The starting design was a 125-residue nanobody directed at a bacterial dihydrodipicolinate reductase N-terminal domain-containing protein. All structures and outcomes here were computed, and none rests on a binding measurement.

Target sequence: MKKNIVKIGLIGFGKTGKAVASVLLQNKNFSLKWVMKRSHTLENRNTAEYLGIDSDETGRIYSSETTPIAELLDSQPVDVIIDFSSGTGIYTYG

Starting nanobody: QVQLVETGGGLVQAGGSLRLSCAASGRTISDLAMAWFRQAPGTEREFVALIIYNNLTIYADSVKGRFVISRDNDKNMAYLQMNSLKSEDTAIYYCGAWDISGRKSYIGVNNPDYWGQGTQVTVSS

Modelled complex:
Amino acid sequence: MKKNIVKIGLIGFGKTGKAVASVLLQNKNFSLKWVMKRSHTLENRNTAEYLGIDSDETGRIYSSETTPIAELLDSQPVDVIIDFSSGTGIYTYG
Amino acid sequence: QVQLVETGGGLVQAGGSLRLSCAASGRTISDLAMAWFRQAPGTEREFVALIIYNNLTIYADSVKGRFVISRDNDKNMAYLQMNSLKSEDTAIYYCGAWDISGRKSYIGVNNPDYWGQGTQVTVSS
Repeated sequence: MKKNIVKIGLIGFGKTGKAVASVLLQNKNFSLKWVMKRSHTLENRNTAEYLGIDSDETGRIYSSETTPIAELLDSQPVDVIIDFSSGTGIYTYG
Repeated sequence: QVQLVETGGGLVQAGGSLRLSCAASGRTISDLAMAWFRQAPGTEREFVALIIYNNLTIYADSVKGRFVISRDNDKNMAYLQMNSLKSEDTAIYYCGAWDISGRKSYIGVNNPDYWGQGTQVTVSS
């Protein structure tokens, strides 16, 4: 049983978001629980599989137009949300 | 209250190096995520590098391999080592920070909780 693994939710899956996801998926101190983007492109794809990274992580890519972020936060709670979305307002988390 | 003060900016020739420093006061840096941003005239402020937790470091593609973000918790400082500087790196560089102490945290990369005043870096050809 691993201890002190930081659970991460990632908002934004552009060039920078993909780079961030790659770093997180390759670091055993972090668990990338989900990725959220606005569009439906890549929706439901396994993030590690899409990026070609050999990882046990099961996190998927979600669309904010399909899944309200509040539902995702409730079903897959995280310690930190990192938001790289350009022009997107700050989500209320609480 | 957190105050952030950048130092180390200046004029440097292309291919040269500079190290920027960000002094934090009011809080221990171990409670913060720290980042560097930059803004050139006529452009939007852009993310450069982020460091959080166990030295998770994240870089913009434009600086990867050339810039190194680091921190020194004992001195309450964050740093940006800039190598192989290009004219396109000319900008005002800002330090930003988010409170990540103890609870569920949100890091909106374009919206730090705290900003420094910035330091000018000018790369001449």

Numbering runs sequentially along each chain and follows no antibody scheme. The nanobody's CDR3 lay along a target strand, with S105, I107 and V109 making backbone hydrogen bonds across target D79, I81 and D83. In CDR2, I52, Y53, L56 and I58 covered a hydrophobic face formed by target V6, V20, V23, L24, F30, I82 and F84. Framework residue D61 formed a salt bridge with target K15.

## Design 1: Y106F

In CDR3, Y106 lay against target I81 and D83 and hydrogen-bonded to D83. Its replacement with phenylalanine was predicted to be harmless, and the starting design remained the running best. The pose moved and the hydrogen bond disappeared, but the ring still touched both residues, suggesting that the hydroxyl was dispensable.

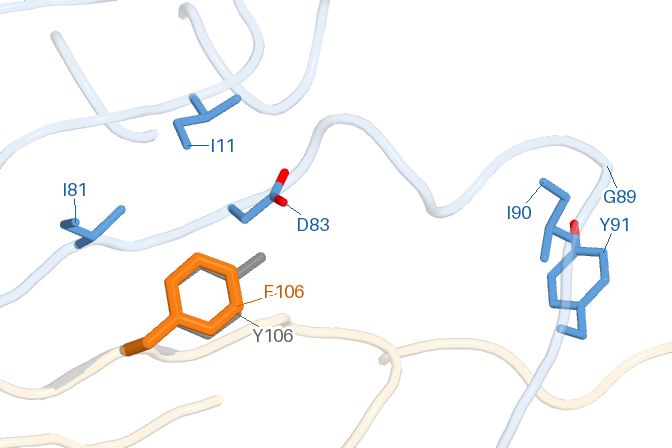
Y106F near target I81 and D83, with the old side chain in gray, the new one in orange and target residues in blue. Each close-up shows one of several predicted models, with close polar atoms joined by dashes; the text goes by what most predictions agree on, which may be fewer bonds.

## Design 2: L56T

Threonine replaced CDR2 residue L56, which had touched target V23, L24 and F30. Predicted affinity was essentially unchanged, and the replacement was not kept. T56 held on to F30 and hydrogen-bonded to target N27, while binder I52 also reached F30. These gains may have offset the lost helix contacts.

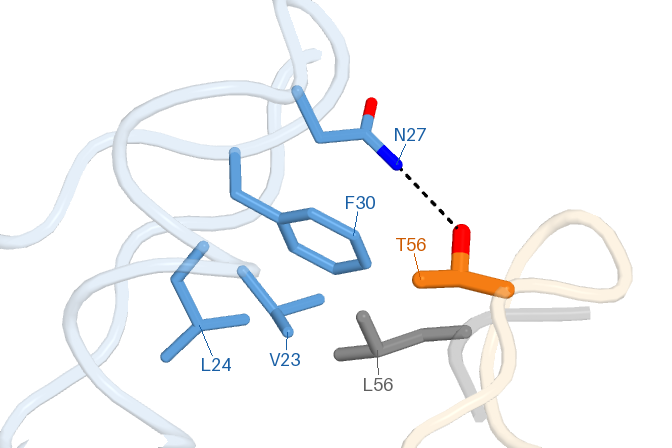
L56T beside target V23, L24, N27 and F30.

## Design 3: S105R

S105 in CDR3 rested on target V80 and made backbone hydrogen bonds with D79 and I81. Arginine here was predicted to leave binding about the same and was not adopted. R105 kept the I81 pairing and still bonded to the D79 backbone, but leaned on D79 instead of V80, apparently an even trade.

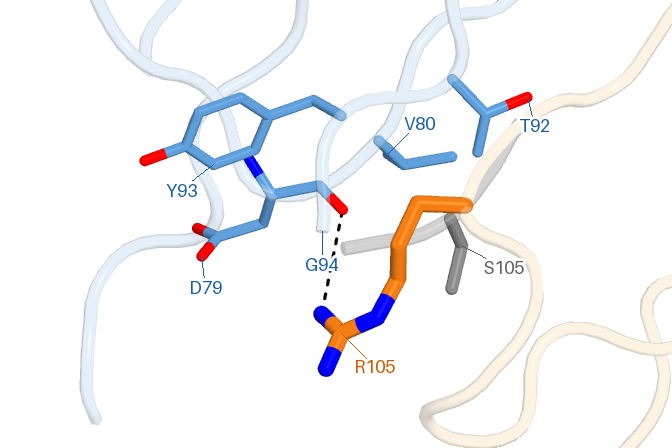
S105R near target D79 and V80.

## Design 4: I58K and V109R

Both I58 in CDR2 and V109 in CDR3 touched target F84; I58 also met V20, and V109 paired with the D83 backbone. The two replacements were predicted to impair binding severely and were discarded. No reliable pose emerged. Long, charged side chains probably suit this hydrophobic patch poorly, though neither was tested alone.

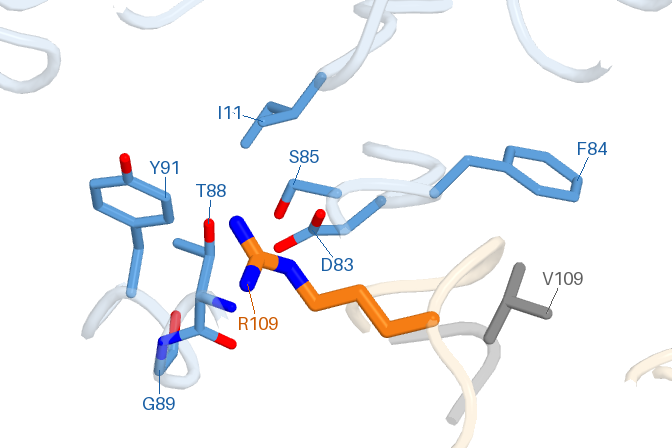
V109R laid onto the earlier design's pose, near target D83 and F84.

## Design 5: L56D

Aspartate took the place of L56 and its contacts with target V23, L24 and F30. Predicted affinity decreased sharply, so leucine stayed. The nanobody could not be placed with confidence. Since threonine had been tolerated, the likely problem was putting a charge against nonpolar residues, where it would shed water with little in return.

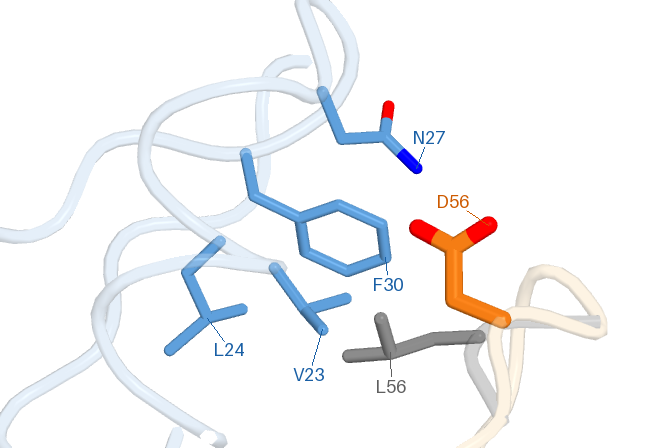
L56D superimposed on the earlier design's pose, beside target V23, L24 and F30.

## Design 6: L56Y and N111F

This design changed L56, on target V23, L24 and F30, and CDR3 residue N111, which had no consistent partner. The pair was predicted to be harmful and was dropped. Y56 touched target N27, N29 and F30 and hydrogen-bonded to N29, while F111 reached target G87. Losing V23 and L24 may have contributed, but the two effects could not be separated.

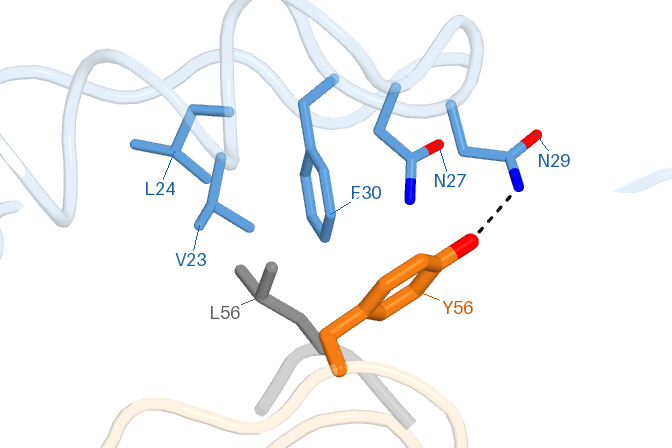
L56Y among target V23, L24, N27, N29 and F30.

## Design 7: L56D and S105N

Aspartate again replaced L56 at target V23, L24 and F30, while asparagine replaced S105 beside target D79, V80 and I81. This was predicted to impair binding, and the running best stood. The decline was smaller than with L56D alone, but without a trustworthy pose there was no structural explanation for the difference.

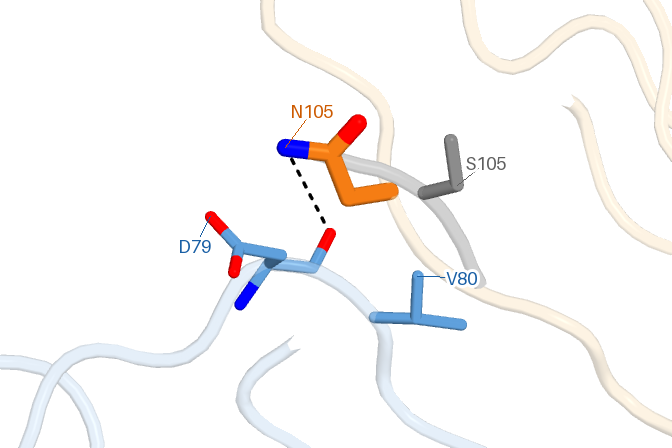
S105N near target D79 and V80.

## Design 8: N55D and S105A

N55 in CDR2 had no lasting target contact, whereas S105 touched target V80 and paired with D79 and I81. Together the replacements were predicted to improve binding, and this became the running best. D55 hydrogen-bonded to target N29 and touched F30. A105 preserved serine's contacts, with a methyl group plausibly better suited to V80. Either change could have supplied the gain.

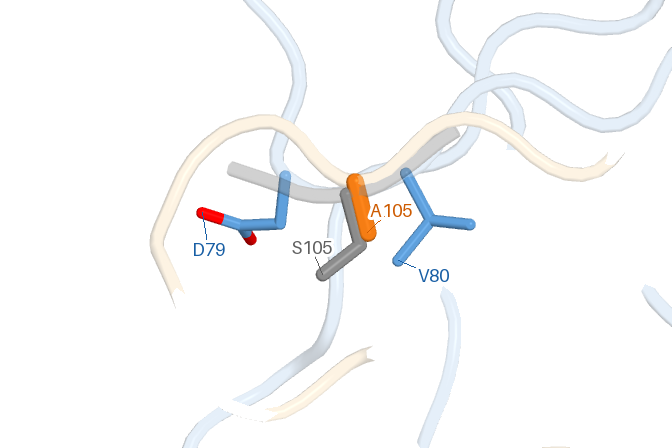
S105A next to target D79 and V80.

## Design 9: K104I and A105M

K104 in CDR3 paired with the target D79 backbone and touched Y93 and G94, while A105 sat on target V80. With isoleucine and methionine in their places, predicted affinity decreased, and neither was retained. I104 reached target I81 but gave up lysine's contacts. M105 kept its backbone bonds yet left V80. Those losses may have outweighed the new contact.

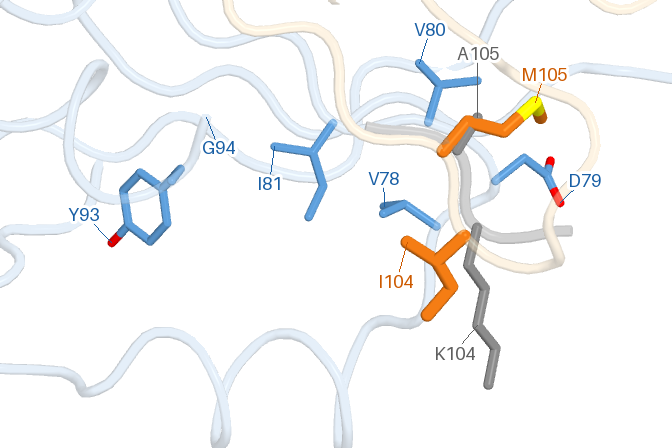
K104I and A105M around target D79, V80, I81 and Y93.

## Design 10: W98Y and R103P

Of these CDR3 residues, W98 had no regular target contact and R103 only grazed target D79. The replacements were predicted to be helpful, and both entered the running best. Neither added a contact, and binder K104 lost its hold on target Y93, so the contacts did not explain the gain. Proline may have stiffened the loop in a useful shape.

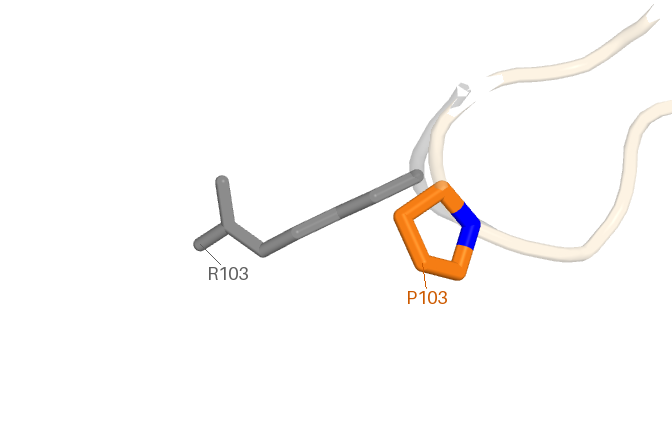
R103P, with no target residue close enough to be drawn.

## Design 11: K104L

Leucine replaced K104, which by now mainly made a backbone hydrogen bond with target D79. Predicted affinity increased, making this the running best. L104 lost that bond but settled against target L73, V78 and I81, and binder D61 lost some packing against target K15. As the only replacement, leucine earned the credit, probably by fitting this hydrophobic cluster.

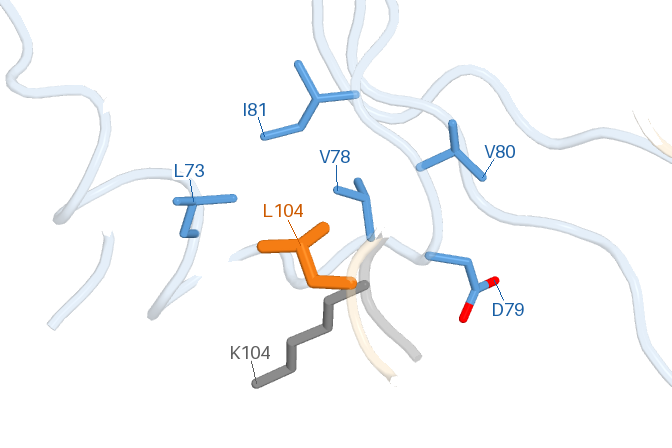
K104L beside target L73, V78, D79 and I81.

## Design 12: L56Y and I107L

L56 now touched target L24 and F30, while I107 in CDR3 rested on target V80 and paired with I81 and D83. The combination was predicted to be very harmful and was rejected. The nanobody moved, with Y56 contacting target V23, L24, N27 and F30 and bonding to the V23 backbone. L107 kept its pairing, but it and binder Y53 both lost V80, and binder I52 lost target I82. The new shapes seemed to disturb the hydrophobic center.

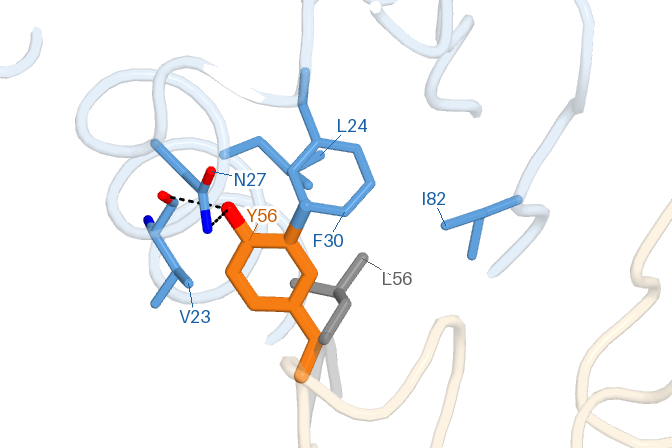
L56Y near target V23, L24, N27 and F30.

## Design 13: L104Y

Tyrosine was substituted for L104, which had nestled against target L73, V78 and I81. The change was predicted to impair binding, so leucine remained. Y104 left the cluster and touched target Y93 instead, perhaps because its longer, hydroxyl-tipped side chain fitted there poorly.

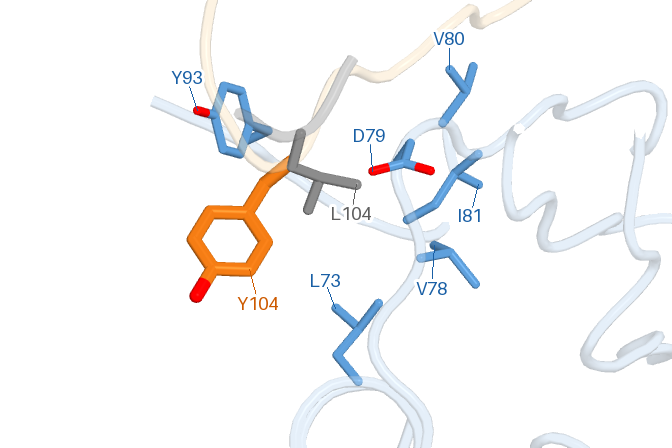
L104Y with target L73, V78, I81 and Y93.

## Design 14: L104F and Y106N

L104 touched target L73, V78 and I81, and Y106 covered I81 and D83, hydrogen-bonding to the latter. Replacing both caused a large decrease in predicted affinity, and the running best held. F104 lost L73, and N106 kept only I81. New CDR2 contacts, from D55 to target N27 and L56 to target V23, did not compensate. Given the earlier tolerance of Y106F, the lost ring probably mattered more than the lost hydrogen bond, though L104F may also have contributed.

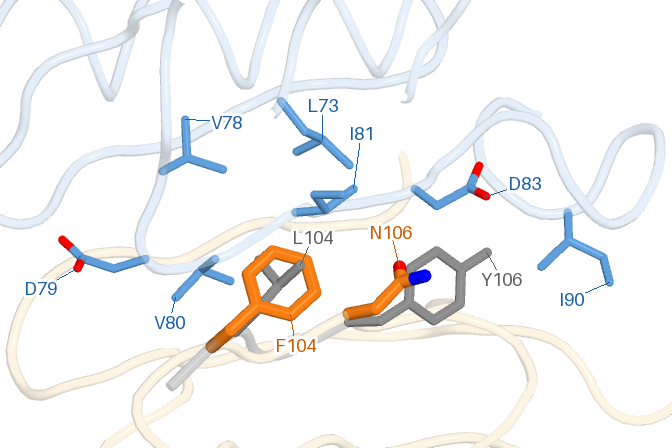
L104F and Y106N near target L73, V78, I81 and D83.

## Design 15: L104Y and I107V

This design altered L104, at target L73, V78 and I81, together with I107, which lay over target V80. It was predicted to be harmful and was set aside. Y104 again left the cluster, this time for target P77. The shorter V107 kept its backbone bonds but missed V80. Since L104Y alone had lowered predicted affinity, valine's share was unclear.

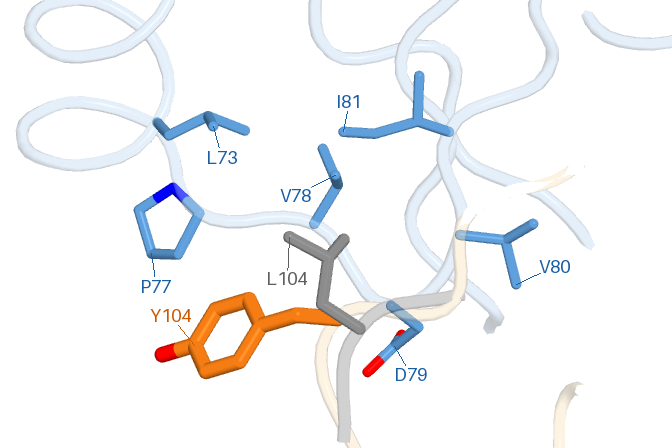
L104Y near target L73, P77, V78 and I81.

## Design 16: Y53L and G108K

Y53 in CDR2 now contacted target V6 and V80, while G108 in CDR3 just brushed target D83. Predicted affinity held roughly steady after both replacements, and neither was carried forward. L53 only skimmed target V6 and F30. K108 formed a salt bridge with D83 and hydrogen bonds to target S85 and G87. A polar gain may have cancelled a packing loss.

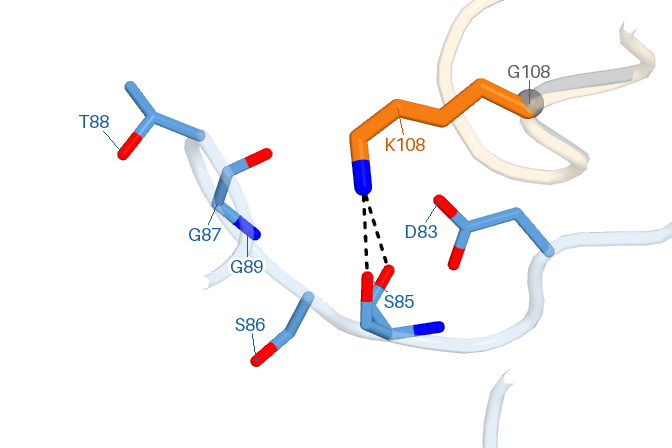
G108K among target D83, S85 and G87.

## Design 17: I52S and I107Y

I52 in CDR2 rested on target I82, and I107 touched target V80 while pairing with I81 and D83. These replacements were predicted to impair binding greatly and were not kept. No dependable pose was found. Serine may have left a hydrophobic gap, tyrosine may have crowded the strand, or both.

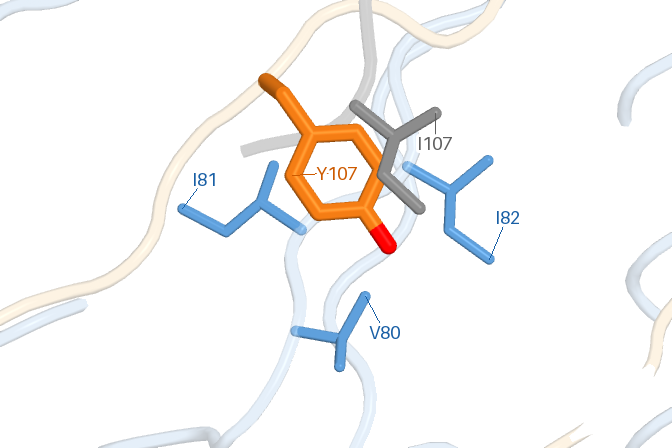
I107Y beside target V80, I81 and I82.

## Design 18: Y53H and I107R

Y53 and I107 both touched target V80, with Y53 also meeting target V6. With histidine and arginine there, predicted affinity decreased steeply, leaving the running best in place. The binding orientation was uncertain. Added polarity and charge at this nonpolar surface were a likely cause, though neither replacement was isolated.

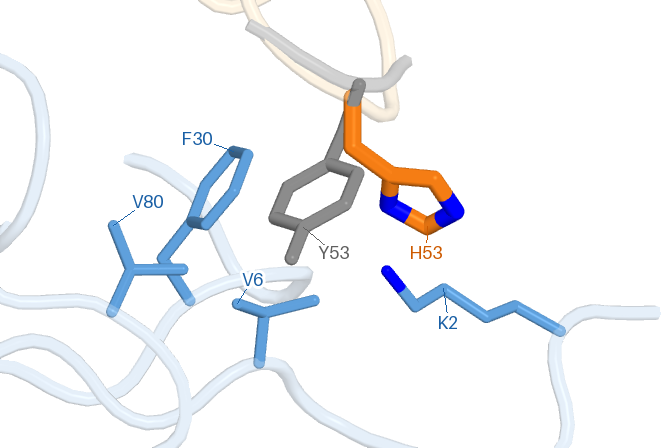
Y53H laid onto the earlier design's pose, near target V6, F30 and V80.

## Design 19: A105S and Y106I

A105 sat on target V80, and Y106 lay against target I81 and D83. The two replacements were predicted to be harmful and were not adopted. S105 kept its backbone bonds but lost V80, while I106 touched target I81 and Y93 and lost D83. Either loss could have contributed.

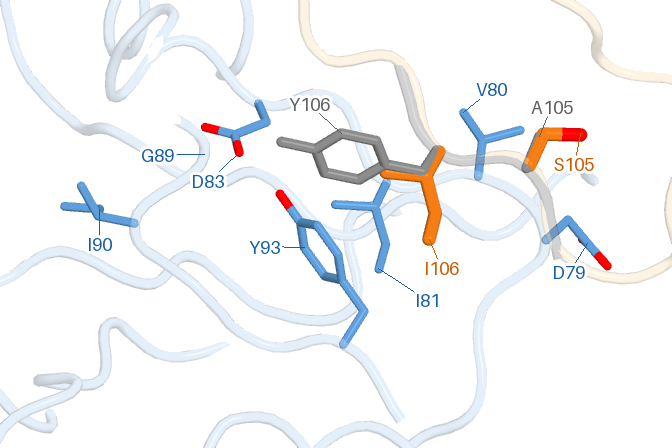
A105S and Y106I around target V80, I81, D83 and Y93.

## The resulting design

Design 11 was the best overall, carrying N55D, W98Y, R103P, K104L and S105A. Its interface was modelled with confidence, and it was predicted to bind far better than the starting design.

Final nanobody: QVQLVETGGGLVQAGGSLRLSCAASGRTISDLAMAWFRQAPGTEREFVALIIYNDLTIYADSVKGRFVISRDNDKNMAYLQMNSLKSEDTAIYYCGAYDISGPLAYIGVNNPDYWGQGTQVTVSS

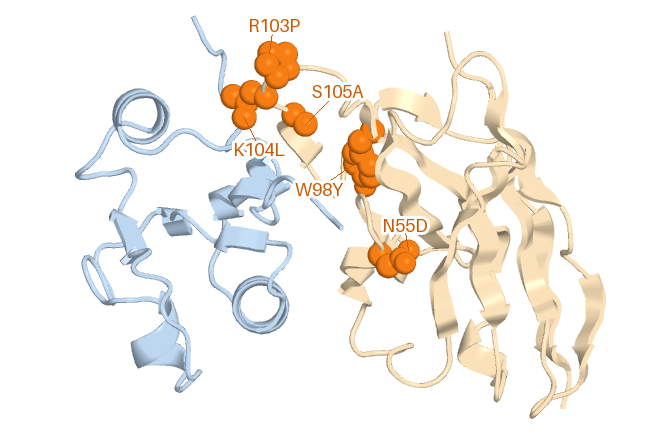
The final complex, with the target in pale blue, the binder in pale orange and side chains that differ from the start as orange spheres.

## What the predictions favor

The predictions favored a CDR3 whose backbone at 105, 107 and 109 paired with target D79, I81 and D83, surrounded by well-fitted hydrophobic side chains. The clearest single gain was leucine at 104, against target L73, V78 and I81. Alanine suited 105, although arginine was tolerated. Position 106 appeared to want an aromatic ring, with the hydroxyl optional. Isoleucine at 107 covered target V80, and valine at 109 met target F84.

In CDR2, the favored pattern was I52 on target I82, Y53 on target V6 and V80, L56 on target L24 and F30, and I58 on target V20 and F84, with threonine also acceptable at 56. Framework D61 kept its salt bridge to target K15. D55, Y98 and P103 came from favorable pairs, so their individual value remained unknown.

The clearest things to avoid were aspartate at 56 and tyrosine at 104. Every design that changed I107 also lowered predicted affinity, as did charges at 58 and 109, although these always came in pairs of replacements. Extra polar contacts did not reliably raise predicted affinity when hydrophobic packing was lost.